How does a small protein cover exposed aromatic side chains when they sit among charges of both signs? This site on an MmcQ/YjbR family DNA-binding protein from Cystobacterineae mixes tryptophan, phenylalanine and proline with lysine, arginine and aspartate, and the binder facing it is a 91-residue minibinder. Every structure and binding outcome here is computed rather than measured.

Target sequence: MAARKQIAKPVKRKVRLTVDDVRELALALPATEERPSYGTPGFRVSDKLFARVLDDDSIVIKVDFDHREALLQTQPDVFRVTPHYQDWPMVIVQLTTVTRPLLQSLLKEAWRRCASAKVLKAELPSSPETPAPRTVKKAPARKRSPARKA

Starting binder: MEYPDLSGYSKEEQRKIFEEFYEKYKDEISKELKKEFKKYAKENGAKNLREAFRKFIPTTNLPKYFDLFELDLDDIVEIFMHRIGLSEKLQ

Predicted structure:
Amino acid sequence: MAARKQIAKPVKRKVRLTVDDVRELALALPATEERPSYGTPGFRVSDKLFARVLDDDSIVIKVDFDHREALLQTQPDVFRVTPHYQDWPMVIVQLTTVTRPLLQSLLKEAWRRCASAKVLKAELPSSPETPAPRTVKKAPARKRSPARKA
Amino acid sequence: MEYPDLSGYSKEEQRKIFEEFYEKYKDEISKELKKEFKKYAKENGAKNLREAFRKFIPTTNLPKYFDLFELDLDDIVEIFMHRIGLSEKLQ
Repeated sequence: MAARKQIAKPVKRKVRLTVDDVRELALALPATEERPSYGTPGFRVSDKLFARVLDDDSIVIKVDFDHREALLQTQPDVFRVTPHYQDWPMVIVQLTTVTRPLLQSLLKEAWRRCASAKVLKAELPSSPETPAPRTVKKAPARKRSPARKA
Repeated sequence: MEYPDLSGYSKEEQRKIFEEFYEKYKDEISKELKKEFKKYAKENGAKNLREAFRKFIPTTNLPKYFDLFELDLDDIVEIFMHRIGLSEKLQ
């Protein structure tokens, strides 16, 4: 008697990510520029490419080989590498299966690896990853060792 | 080995030429790079292989060619330490 599904409301089914979601997440990272190359968006910080759109369903993100191997082994439905990318420190991410938090984390990591010391020292005003803003802005609770830049 | 002469070509043409060269000869490049690095490390008394490799790569032609791929020094080090099996600091 579970044959009730009145309707397949698109709103509550899986939420796949789109190129616009990638753009939103990437451009939220400080000093990030979008410059198309061969007709697809590319994202750069400090003049270094850290991610690029391949097509509507996939992007490639810079990542070291050890991390890539772990991603490929644990989440093969999200991550892949083609022969073209085998030798490059990059992994292809499937937007139809990746979660938004995971994508955001990977983009931030790639950005951090490419950002110059000057950019990193600028202390990302848009809460680098922790929202500690509420806690941070109202209470300079991070001033101690963070002020040292731990 | 002899790397292609890219003078006179646009950046896009240079990239394509070197892509074809690298795909055809990447194993030979890696083999020669490993041989040259072993010599470099011995002559310089290297103690940390990754640090020595990072200092060695700029003495080669690789940085100017890999700039065509938008790959910097750290990328080149990562790529070739992986290819030639120099991930010793992880062991």

At the start, binder residues Y22, F66, F69, L71 and I79 gather around target W88, while binder E78 and H82 lie against target F65. Each round mutates the parent, the best design so far. Residues belong to the binder unless marked as the target's.

Round 1 makes L71P, in the loop between helices 3 and 4, and computed binding goes down. The leucine rests against target W88, whereas the proline variant has no reliable pose. Proline restricts the backbone and lacks an amide hydrogen, so it may distort the loop as well as remove a nonpolar contact.

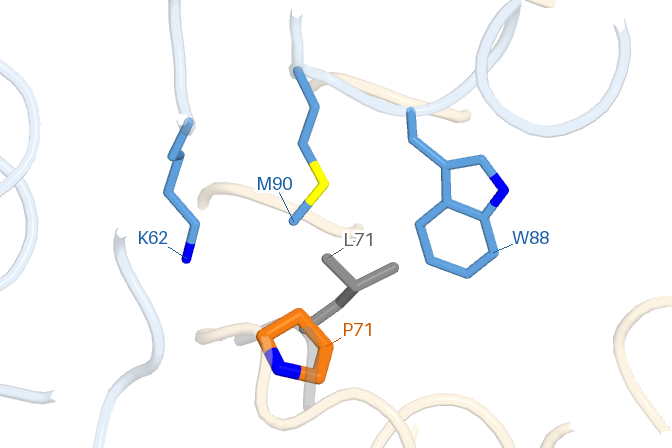
L71P near target K62, W88 and M90, with the old side chain in gray, the new one in orange and target residues in blue. Only one of the repeated predictions is pictured each time, with dashes for its possible hydrogen bonds; the text follows the consensus of the predictions, so the two can differ.

Round 2, K26R/E78N/R83D, is computed to be strongly unfavorable. In the parent, K26 on helix 1 and R83 on helix 4 form salt bridges with target D87, and E78 hydrogen-bonds to the backbone of target F65. The variant cannot be placed with confidence. An aspartate facing target D87 is a plausible cause, though the mutations are not tested separately.

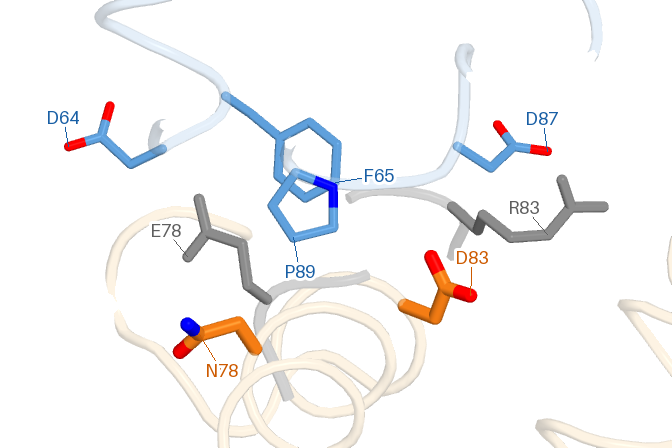
E78N/R83D with target D64, F65, D87 and P89.

Round 3 tries I79F on helix 4, which is expected to reduce affinity. The isoleucine fits against target W88 and P89, and no dependable complex emerges with phenylalanine. The larger, rigid ring may not fit that space.

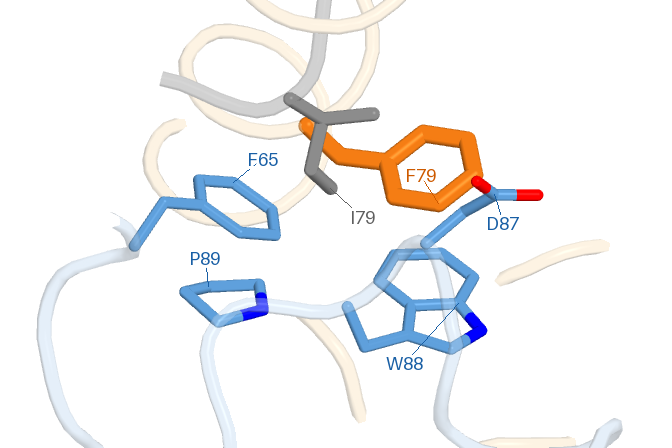
I79F with target F65, D87, W88 and P89.

In round 4, the loop mutation E70R lowers computed binding. The glutamate pairs with target R44, so arginine would replace attraction with repulsion. That remains an inference, because the variant's pose is uncertain.

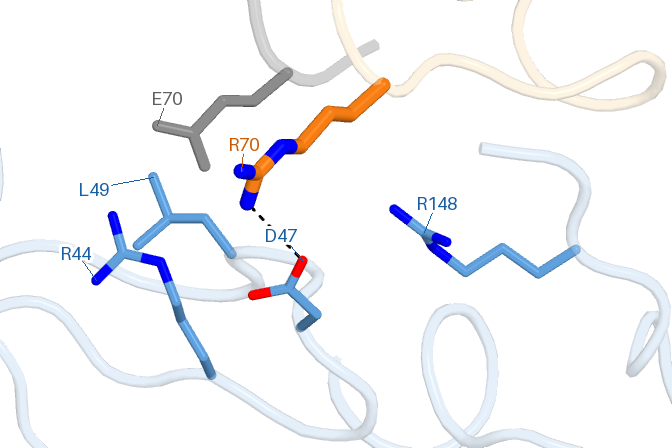
E70R near target R44, D47 and L49.

Round 5 combines Y22H/E78Q/I79L and is computed to be unfavorable. The original side chains together cover target W88, F65 and P89, and the variant finds no convincing pose. Even fairly conservative changes seem to disturb this patch, though none can be singled out. The starting design is still the parent.

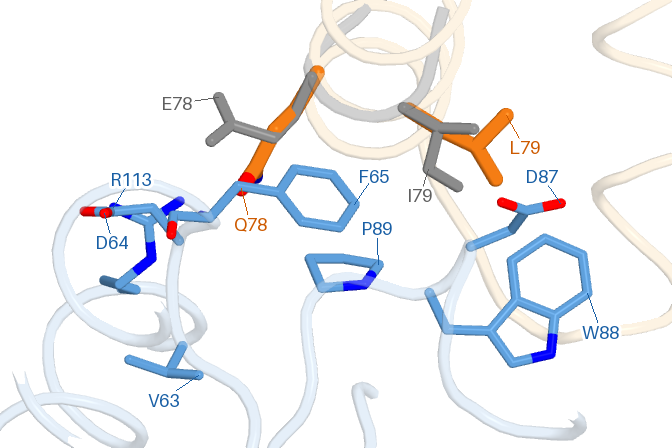
E78Q/I79L laid onto the parent's pose, near target D64, F65, W88 and P89.

Round 6 introduces H82R on helix 4, and computed binding goes up sharply. Arginine lies against target F65 as histidine does, while D72 switches its salt bridge from target K48 to target K62. The longer side chain may cover the ring better, but it also approaches the like charge of target R68, so the contacts do not fully explain the gain. H82R is carried forward.

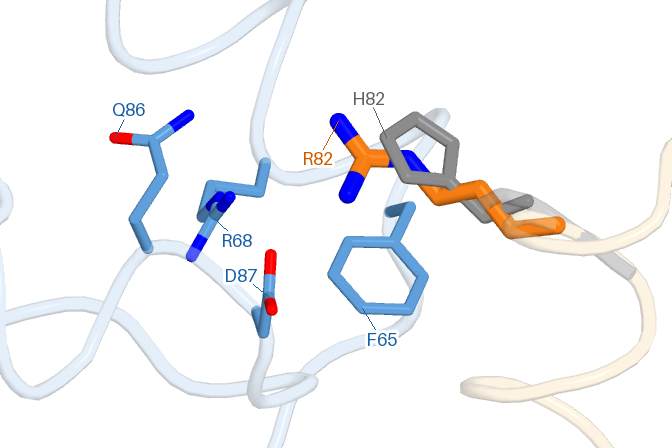
H82R with target F65, R68, Q86 and D87.

Round 7, E19M/E70D/D72L, is expected to reduce affinity greatly. On helix 1, M19 trades a hydrogen bond to target H84 for packing. The shorter D70 still reaches target S37 and L49 but loses the salt bridge to target R44 and the backbone hydrogen bond to target K62. L72 leaves target K48 and K62 for target W88. The pose shifts, and F69 and L71 come off that tryptophan, suggesting that the loop's acids help hold the binder in register. The parent stays.

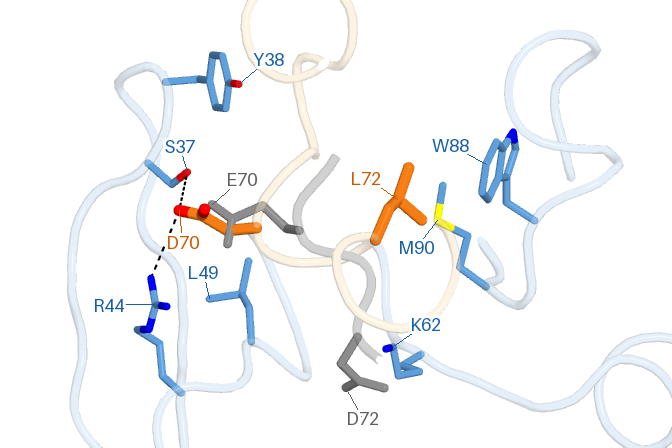
E70D/D72L with target S37, R44, L49, K62 and W88.

With Y22L/L68Q/D74F in round 8, computed binding falls steeply. Y22 sits against target W88 in the parent, whereas L68 on helix 3 and D74 on helix 4 only graze target Y38 and R113, respectively. Losing the tyrosine ring may be the main cost, but the variant gives no trustworthy pose in which to check this.

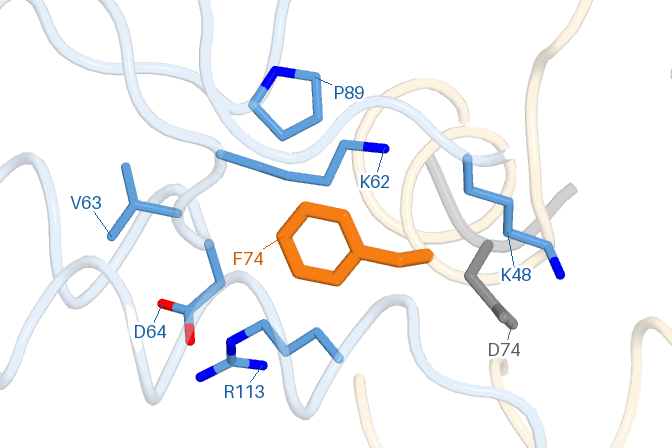
D74F near target K48, K62, D64 and R113.

Round 9 makes E88P, and computed binding is essentially unchanged. Neither residue at this binder loop position keeps a steady contact with the target. The mutation is not kept.

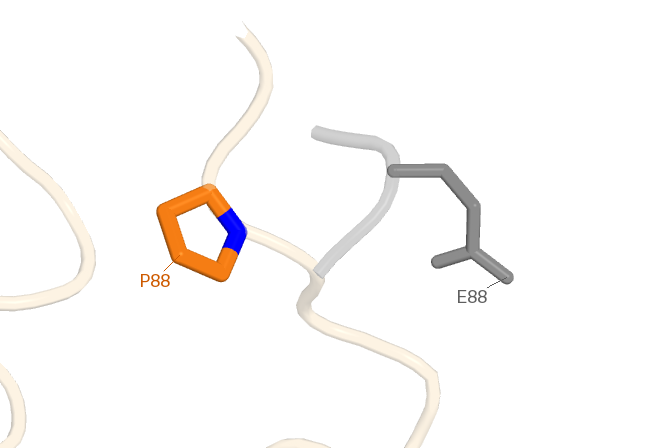
E88P, with the parent laid onto the new pose and no target residue close enough to draw.

Round 10, Y22W/F66I/E78L, is computed to be unfavorable. W22 stays on target W88 and adds a hydrogen bond to target D87, and I66 on helix 3 also keeps its tryptophan contact. L78 meets target F65 and P89 but gives up the hydrogen bond to the target backbone and a salt bridge with target R113. Elsewhere, F69 leaves target W88, D75 loses its bridge to target R113, and E23 nears the like charge of target D87. The new contacts apparently do not repay these costs.

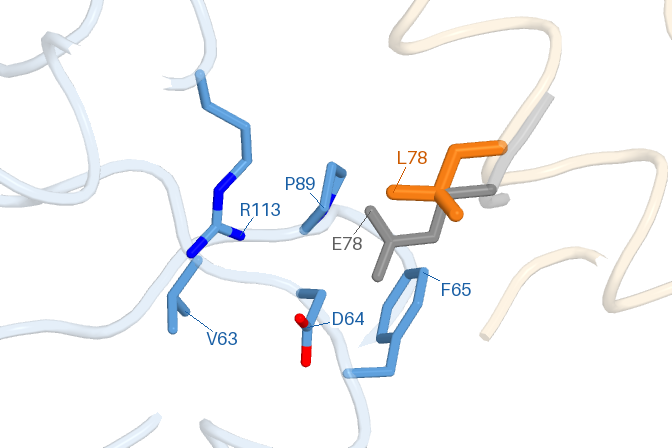
E78L with target D64, F65, P89 and R113.

Round 11 tries E19Y, which is expected to enhance affinity. The glutamate's hydrogen bond to target H84 gives way to tyrosine packing against that histidine. A broad ring may suit this spot better than a charge that is costly to desolvate. Methionine also packs there in round 7, but the accompanying mutations obscure its effect. The gain comes even though F69 loses target W88, and E23 and R54 approach like charges at target D87 and K48. This variant becomes the parent.

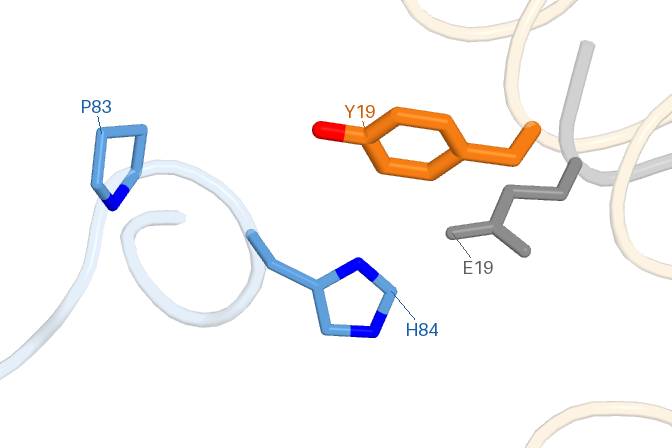
E19Y beside target P83 and H84.

Round 12 repeats E88P on the new parent and is computed to be about neutral. The position again has no lasting target contact before or after, and glutamate stays.

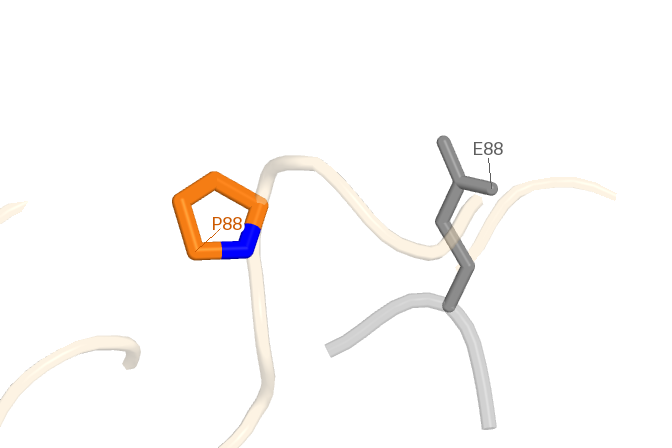
E88P, with the Y19 parent overlaid on the new pose and no target residue within drawing range.

Round 13 brings Y22H/E70Y/E78Q, and computed binding goes down markedly. H22 only brushes target W88. Y70 touches and hydrogen-bonds to target R44, but without the salt bridge or the hydrogen bond to target S37. Q78 turns a like-charge approach to target D64 into a hydrogen bond, yet forfeits the bridge to target R113. D72 moves its bridge from target K62 back to target K48, and R83 loses its pairing with target D87. Neutral hydrogen bonds seem poor substitutes for these ion pairs, although thinner tryptophan coverage may contribute too.

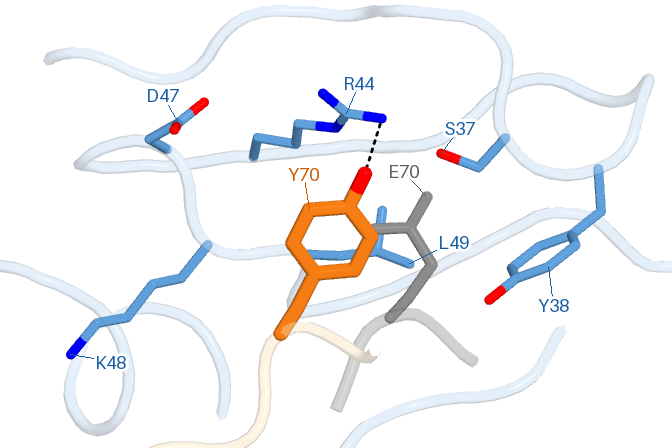
E70Y with target S37, R44, K48 and L49.

Round 14, E23L/Y25N/E51K, is computed to be favorable. None of the new residues, L23 and N25 on helix 1 or K51 on helix 2, steadily touches the target. However, E23L removes a negative charge near target D87, Y22 now packs against and hydrogen-bonds to that aspartate, and Y19 reaches target W88. Relief of repulsion is a reasonable reading, though no variant isolates it. All three mutations are carried forward.

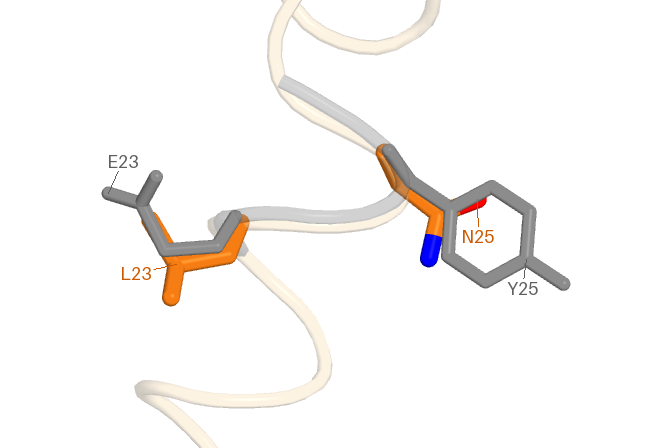
E23L/Y25N, with no target residue near enough to show.

Round 15 makes D72G/D74E/D75N and is expected to reduce affinity substantially. G72 retains only a glancing contact with target K48, and E74 stays peripheral, as D74 is. N75 on helix 4 keeps target P89 but has a hydrogen bond in place of the salt bridge to target R113. Neither G72 nor N75 pairs with target K62, which probably explains much of the loss. E70 gains a backbone hydrogen bond with target L49 but releases target S37, and Y22 leaves target D87. The parent is retained.

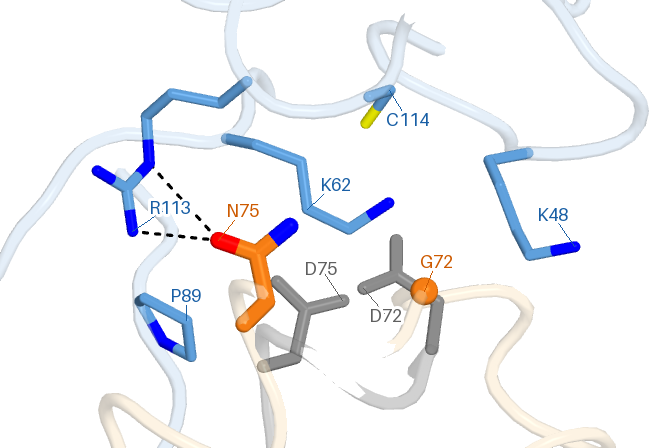
D72G/D75N with target K48, K62, P89 and R113.

The best design overall is the round 14 variant, E19Y/E23L/Y25N/E51K/H82R. It has a confidently modelled interface and is predicted to bind far better than the start.

Final binder: MEYPDLSGYSKEEQRKIFYEFYLKNKDEISKELKKEFKKYAKENGAKNLRKAFRKFIPTTNLPKYFDLFELDLDDIVEIFMRRIGLSEKLQ

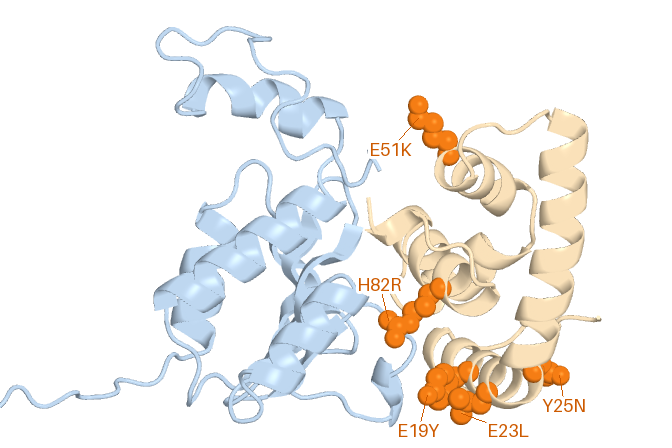
The whole final complex, with the target in pale blue, the binder in pale orange and side chains that differ from the start as orange spheres.

The predictions favor a binder that surrounds target W88 with aromatic and aliphatic side chains: Y19, Y22, F66, F69, L71 and I79. Shape appears to matter, since proline at 71 and phenylalanine at 79 each lower computed binding. The best-supported single changes are arginine at 82, against target F65, and tyrosine at 19.

Around this core, the predictions favor complementary charges: glutamate at 70 for target R44, aspartates at 72 and 75 for target K62, D75 and E78 for target R113, and K26 and R83 for target D87. Only position 70 is tested alone, so support for the others comes from contacts and combined mutations, as does the preference for an uncharged residue at 23. The changes to avoid, by these predictions, are reversing or neutralizing the paired charges, placing an acid near target D87, and shrinking or crowding the side chains around target W88.